A tyrosine lies on a face of short strands in the target, a DUF3060 domain-containing protein from Mycobacteriaceae, with an arginine and a glutamine for neighbors and a glycine-rich patch beyond. The binder is a nanobody. Every structure here is a prediction, and every verdict on binding comes from scoring a predicted interface, not from measurement.

The target sequence is MVTAPAAHAIYGDTHIVGQGIRQTVDCNDATLYVLGSQNIINVVGSCWAITVQGSSNTIIADTVVNDITVYGIDQTVFFHNGEPALIDRGRELGMANRLQRVPA

The starting nanobody is QVQLVESGGGLVQAGGSLRLSCVVSGSISSNYNAGWYRQAPGKQRELVAAITSEGETAYVDSVKGRFTISKDNAKKTVYLQMNSLKPEDTADYFCNLLDFSRRDYFVWGQGTQVTVSS

Modelled complex:
Amino acid sequence: MVTAPAAHAIYGDTHIVGQGIRQTVDCNDATLYVLGSQNIINVVGSCWAITVQGSSNTIIADTVVNDITVYGIDQTVFFHNGEPALIDRGRELGMANRLQRVPA
Amino acid sequence: QVQLVESGGGLVQAGGSLRLSCVVSGSISSNYNAGWYRQAPGKQRELVAAITSEGETAYVDSVKGRFTISKDNAKKTVYLQMNSLKPEDTADYFCNLLDFSRRDYFVWGQGTQVTVSS
Repeated sequence: MVTAPAAHAIYGDTHIVGQGIRQTVDCNDATLYVLGSQNIINVVGSCWAITVQGSSNTIIADTVVNDITVYGIDQTVFFHNGEPALIDRGRELGMANRLQRVPA
Repeated sequence: QVQLVESGGGLVQAGGSLRLSCVVSGSISSNYNAGWYRQAPGKQRELVAAITSEGETAYVDSVKGRFTISKDNAKKTVYLQMNSLKPEDTADYFCNLLDFSRRDYFVWGQGTQVTVSS
């Protein structure tokens, strides 16, 4: 039986590190960092930023203020509100990532 | 400018072991996350293992218990120890580093080929 790691805070920021984690977290106006594979994270409240590393992670966020930055491939970040900069570092290698505002 | 050089790949029989190395040259802080990715012919590149600047690790299920990621900050080197290799592990292996202090290092190396024969 696989136990998913819990999200943890480092200096006010939320860090999720693992494989196949399914969680709902609140950024508490700070940055969400996700590192791993096949994580599915629902985010409530407001984030300053979201940074995702790895492959095949999915983040569904409410409000993001400053930026959404993705490294790796097959990453999906949907958000409802805010005007963040959308920064896809996988694009230079032709890697498919999806950073997109979606209706709530 | 940061450069990454992967090494340690080769041809190995199923059940064997290999240790990959990723050596960082140039200026980089010791505060970085690292990942090993692989890309098999006709497939999309995928993360295999990752390690944070504080040493926390993540592995995809297909390699958990067989592969171990580690890093040596003094040598600016990231390792992937691959044990109990299977033909399905055949791929080009790439390392990637991100300076988590927001210095923007996102460089990929040229890769090292691993071929596992049955």

Numbering runs sequentially along each chain and follows no antibody scheme. In the starting model, that tyrosine, target Tyr71, meets Leu98 and Phe106 of CDR3, while binder Phe100 rests against target His15 and Tyr33. Asn33 of CDR1 hydrogen-bonds to target Gln53, and CDR2 covers target Val17, Gly18 and Leu35. The nanobody framework also takes part, through Tyr37, Gln44, Arg45, Leu47 and Trp108. Each variant is built on the best design so far and compared with it.

The first variant combines N33F in CDR1 with L98I and F106E in CDR3, and it is strongly disfavored by the calculation. The original side chains together cover target Leu35, Gln53 and Tyr71, and phenylalanine cannot reproduce the asparagine's hydrogen bond to Gln53. The variant has no reliable docking, however, so the damage cannot be traced to any one substitution.

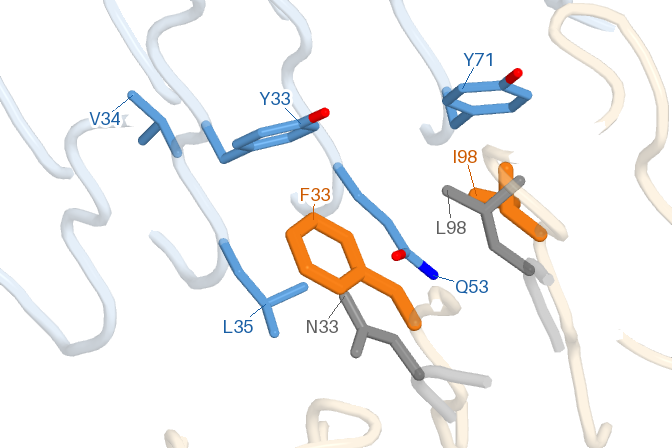
N33F and L98I near target Leu35, Gln53 and Tyr71, with old side chains in gray, new ones in orange and target residues in blue. Dashes in these pictures mark polar contacts in a single prediction; the text follows the consensus of the predictions, so the two can differ.

N33T, F100S and F106L together come out far behind in the prediction. Threonine keeps the contact with target Leu35 but loses the hydrogen bond to Gln53, and serine only grazes target Tyr33, where the phenyl ring covered both it and His15. Binder Leu106 still meets target Tyr71. Binder Arg103 finds new contacts, but Trp108 leaves target Met95, and the gains apparently fall short of the losses.

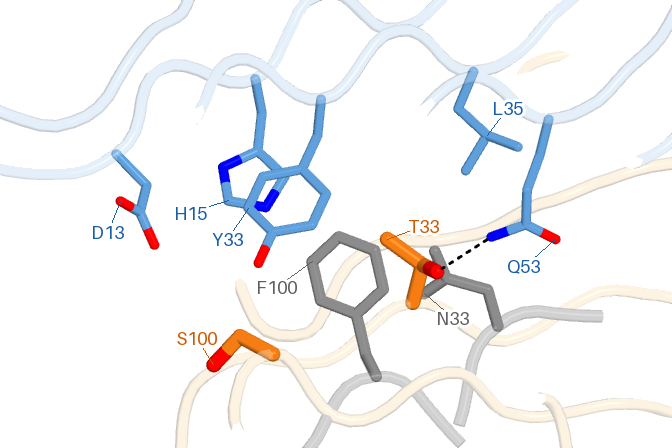
N33T and F100S beside target His15, Tyr33, Leu35 and Gln53.

With T57L and A58Q in CDR2 and F100W in CDR3, the nanobody is expected to be a much weaker binder. Binder Thr57 is marginal to the interface, but Ala58 sits directly on target Gly18, and binder Phe100 already lies against two rings. All three replacements add bulk, so crowding is conceivable, though the modelled complex is too uncertain to show it.

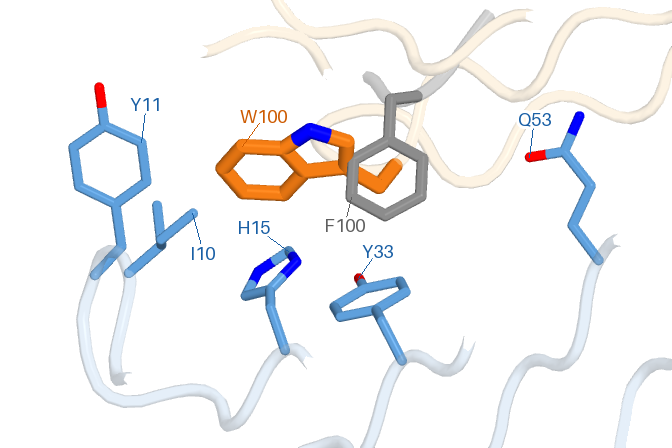
F100W with target Ile10, Tyr11, His15, Tyr33 and Gln53.

E56Q alone, in CDR2, underperforms badly in silico. The glutamate hydrogen-bonds to target His8 and leans on Val17, and with glutamine the nanobody cannot be placed with confidence. An amide of nearly the same shape could in principle make both contacts, so they do not explain a loss this large.

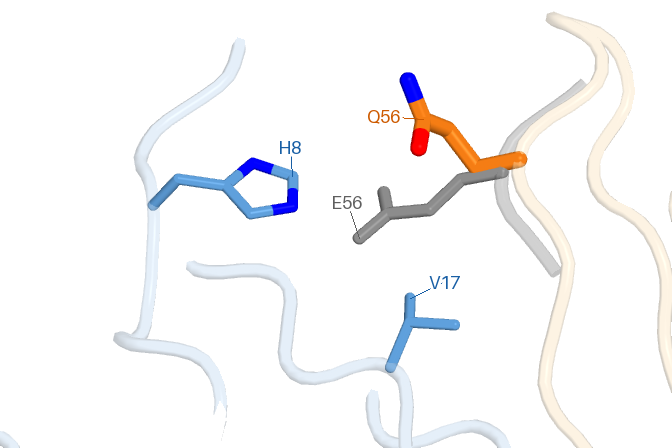
E56Q laid onto the earlier design's pose, beside target His8 and Val17.

A50W, also in CDR2, is predicted to be highly deleterious. The alanine touches target Leu35, whereas the indole spreads over Gly18, Gln19, Gly36 and Ser37 as well. Yet binder Ala58 loses target Gly18, and binder Phe106 loses target Tyr71. The likely reading is that a large ring on this shallow surface acts as a wedge, gaining local contact while lifting other parts of the nanobody away.

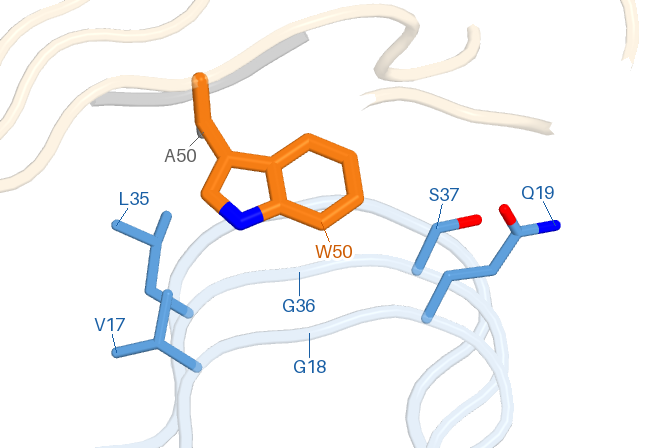
A50W among target Val17, Gly18, Gln19, Leu35, Gly36 and Ser37.

A34L in CDR1, with F100L and D104R in CDR3, is favored by the calculation, and all three are carried forward. Binder Asp104 only skirted target Tyr71 and Arg89, while the longer arginine hydrogen-bonds to target Thr51. Binder Leu100 keeps target Tyr33 but not His15, and position 34 has no persistent contact in either form. Elsewhere, binder Asn96 bonds to target Gln53 and the backbone of binder Tyr59 to target Gln19 and Ser37, although binder Tyr37 loses its bond to target Gly54. The interface seems to resettle, and no single substitution can take the credit.

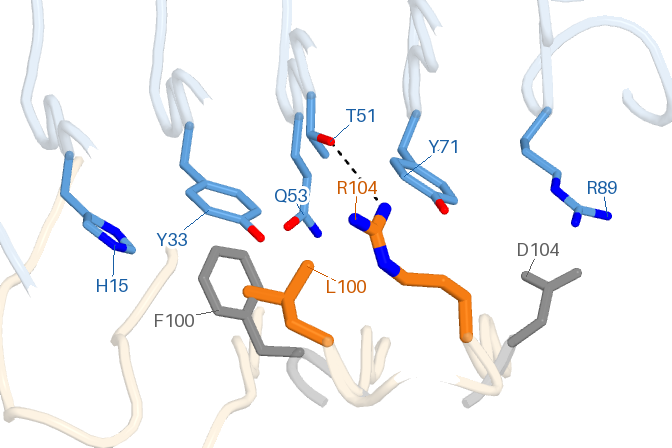
D104R and F100L with target His15, Tyr33, Thr51, Tyr71 and Arg89.

Pairing T52M in CDR2 with L100D in CDR3 puts the variant far behind in the prediction. Binder Thr52 was resting on target Val17, and binder Leu100 on target Tyr33. Methionine needs more room, and a carboxylate is costly to desolvate against a ring, but without a trustworthy pose both explanations remain conjecture.

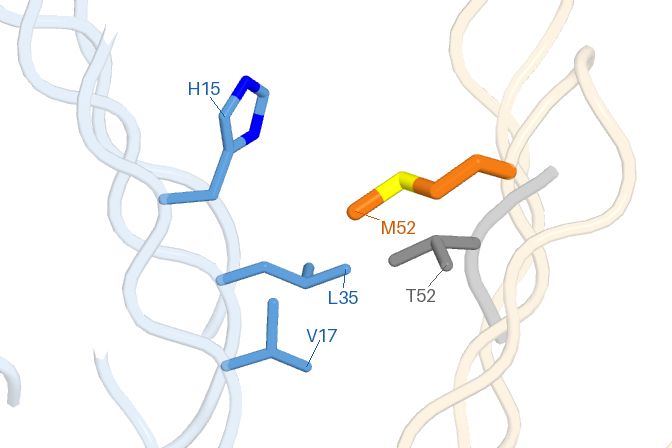
T52M near target His15, Val17 and Leu35.

E56Q with F106L is predicted to be neutral and is not kept. Binder Gln56 stays on target Val17 and hydrogen-bonds to His8, so glutamine can be accommodated in this background, despite its earlier result. Leucine at 106 holds target Tyr71 but gives up the contact that the phenylalanine now makes with Arg89. The bond from binder Asn96 to target Gln53 also goes.

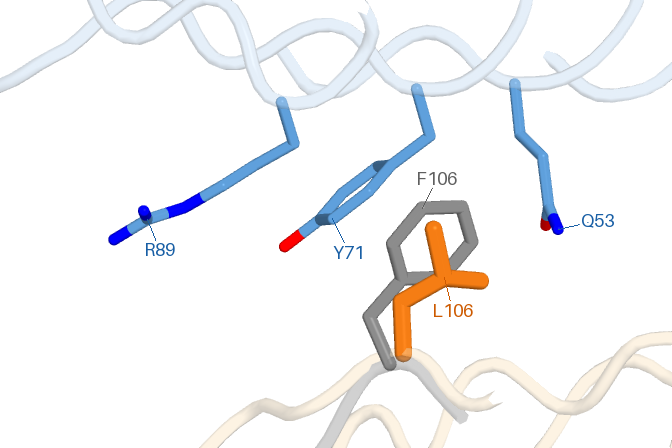
F106L beside target Gln53, Tyr71 and Arg89.

The CDR3 pair R104I and F106M underperforms in silico. Isoleucine cannot replace the arginine's hydrogen bond to target Thr51 and merely brushes Tyr71 and Arg89, while methionine retains target Tyr71 without Arg89. Since leucine at 106 shed the same contact in a neutral variant, suspicion falls on position 104, though the two changes are not separated.

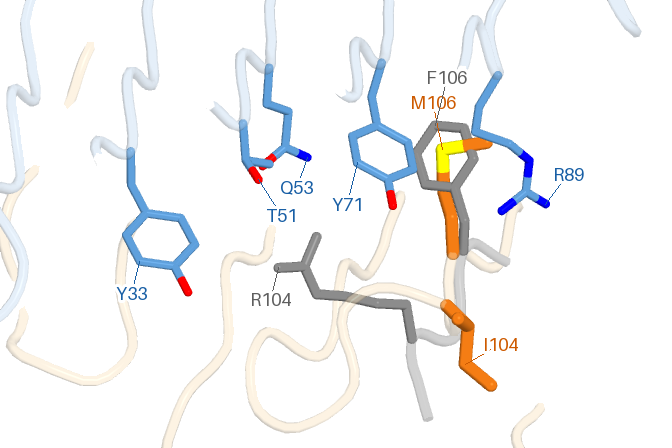
R104I and F106M with target Tyr33, Thr51, Gln53, Tyr71 and Arg89.

A variant carrying T52Y, T57M and F106L is heavily disfavored by the calculation. No dependable complex emerges, leaving only the old contacts to reason from: binder Thr52 on target Val17, binder Thr57 at the fringe, and binder Phe106 on target Tyr71 and Arg89. Both variants that enlarge position 52 fare poorly, which suggests limited room there without proving it.

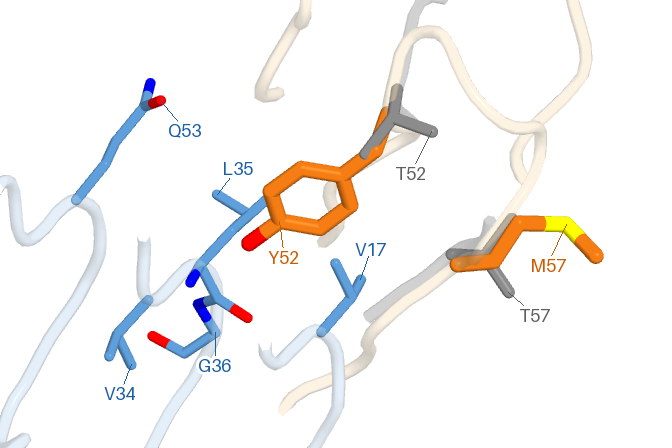
T52Y and T57M laid onto the earlier design's pose, near target Val17, Leu35 and Gly36.

A58V, in CDR2, comes out ahead in the prediction and joins the best design so far. Alanine reached only target Gly18, whereas valine also covers Val17, Gln19 and Gly36. Glycines leave the backbone exposed, and a compact branched side chain plausibly fills the space above it without forcing the chains apart. Binder Tyr37, Asp61 and Arg104 gain contacts with target Ile73, Gln19 and Arg89, respectively. In exchange, binder Tyr59 loses its backbone hydrogen bonds and Thr52 leaves target Val17.

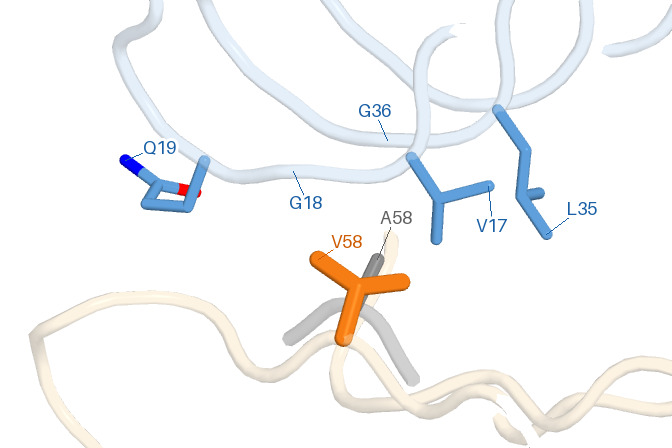
A58V among target Val17, Gly18, Gln19, Leu35 and Gly36.

E56V makes no appreciable difference to the calculation, and the glutamate stays. Valine lies against target Val17 as its predecessor did, while the backbone hydrogen bond between binder Arg104 and target Arg89 drops out. In this design, position 56 appears to supply a nonpolar contact that needs no charge.

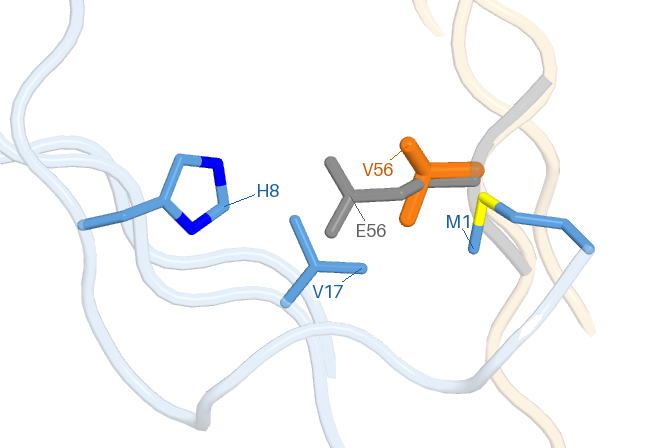
E56V beside target Met1, His8 and Val17.

With R104F in CDR3, the nanobody is expected to be a weaker binder. The ring keeps the backbone hydrogen bond with target Arg89 and settles onto Asp67, Thr69 and Ile87, and binder Arg103 forms a salt bridge with that aspartate. However, binder Tyr37 and Arg45 come off target Ile73, and binder Phe106 off target Arg89. As with isoleucine, a hydrophobic group may suit this largely polar patch less well than arginine does.

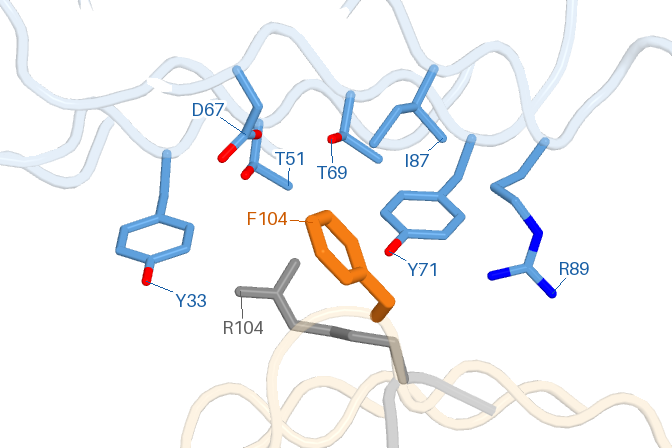
R104F with target Asp67, Thr69, Tyr71, Ile87 and Arg89.

E56Q together with S101G in CDR3 comes out level in the prediction, so neither is adopted here. Glutamine preserves the contact with target Val17, and binder position 101 makes no lasting contact as either serine or glycine. An essentially unchanged interface fits the result.

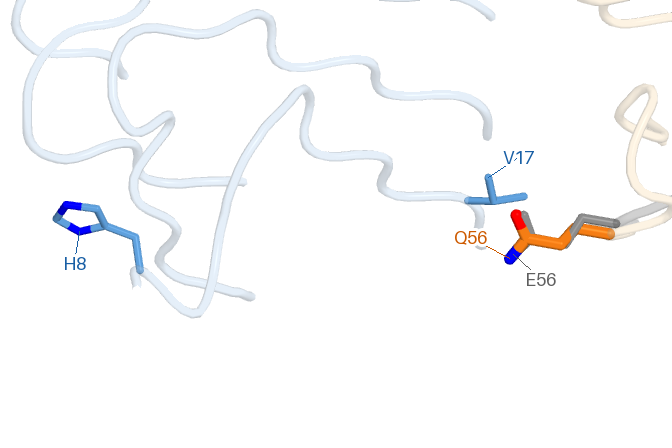
E56Q next to target His8 and Val17.

Combining E56Q with Y59Q, both in CDR2, is predicted to be neutral, and the best design so far stands. Target Val17 remains covered, and either residue at binder position 59 only skims target Gln19. Binder Tyr37 and Arg45 lose target Ile73 at no evident cost, so that loss alone is unlikely to explain the R104F result.

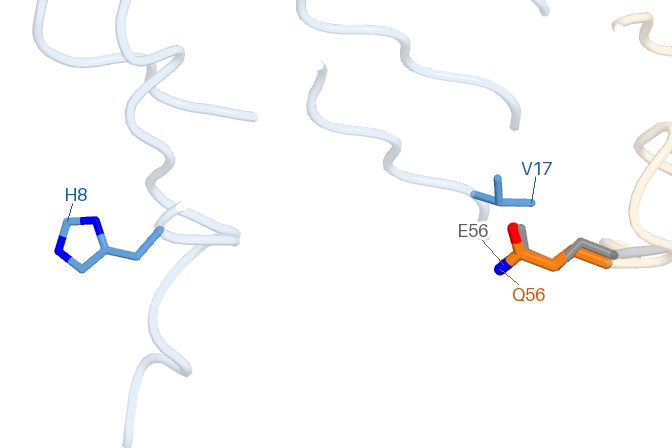
E56Q shown with target His8 and Val17.

T57W, in CDR2, performs about the same in silico and is set aside. Tryptophan, like threonine, has only a glancing contact with target Val17. The side chain presumably points away from the interface, which would explain why an indole is tolerated here but not at binder position 50.

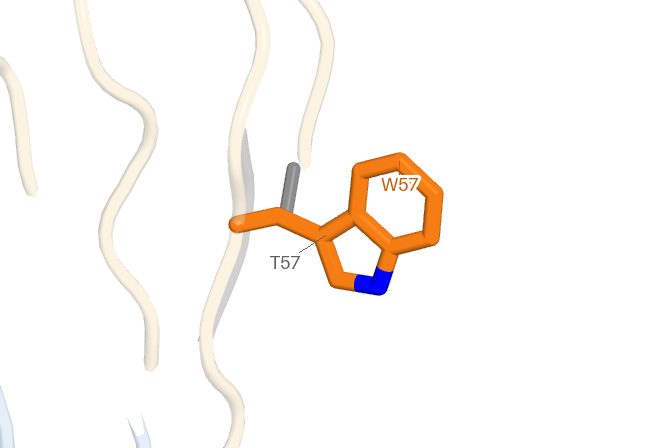
T57W, with no target residue close enough to be drawn.

S101G with F106D, both in CDR3, outperforms the best design so far in silico, and the pair is kept. The aspartate still lies against target Tyr71 and turns a packing contact with Arg89 into a salt bridge, while binder Arg104 loses its backbone bond to that arginine. Binder Gly101 remains off the interface and was part of a neutral variant earlier. The new charge pair is therefore the likelier cause, although glycine may help the loop adjust.

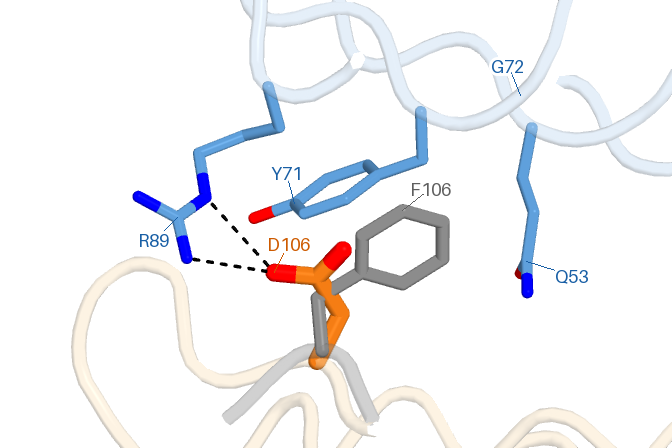
F106D beside target Gln53, Tyr71, Gly72 and Arg89.

That variant is the overall best, carrying A34L, A58V, F100L, S101G, D104R and F106D. Its interface is confidently modelled, and it is predicted to be a much stronger binder than the starting nanobody.

The final sequence is QVQLVESGGGLVQAGGSLRLSCVVSGSISSNYNLGWYRQAPGKQRELVAAITSEGETVYVDSVKGRFTISKDNAKKTVYLQMNSLKPEDTADYFCNLLDLGRRRYDVWGQGTQVTVSS

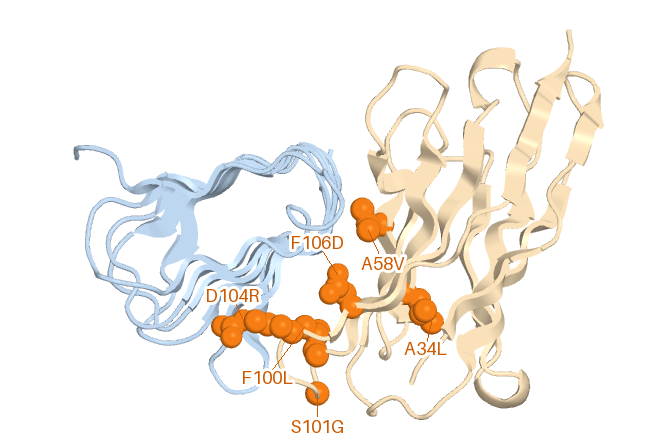
The whole final complex, with the target in pale blue, the binder in pale orange and side chains that differ from the start as orange spheres.

Around target Tyr71, the predictions favor a CDR3 that combines packing with complementary charge. Binder Leu98 and Asp106 cover the ring, with the aspartate also pairing with target Arg89. In the final model, binder Arg104 forms a salt bridge with target Asp67, hydrogen-bonds to Thr69 and rests on Ile87. Nearby, target Gln53 is met by the amides of binder Asn33 and Asn96.

Over the glycine-rich patch, the predictions favor compact nonpolar side chains: alanine at binder position 50 against target Leu35, and valine at 58 across target Val17, Gly18, Gln19 and Gly36. The framework, never varied here, completes the interface, with binder Tyr37 and Leu47 on target Gly54, and binder Gln44, Arg45 and Trp108 around target Ile73 and Met95. Binder positions 56, 57 and 59 tolerate change in the later designs but offer no computed gain.

The calculations argue against a bulky ring at binder position 50 and a hydrophobic replacement for Arg104. More tentatively, since these changes came only in combination, they discourage replacing binder Asn33, enlarging Thr52 or putting a small polar or acidic residue at 100. On this surface, a side chain that touches more of the target can still be disfavored, so it is worth checking what the rest of the interface gives up.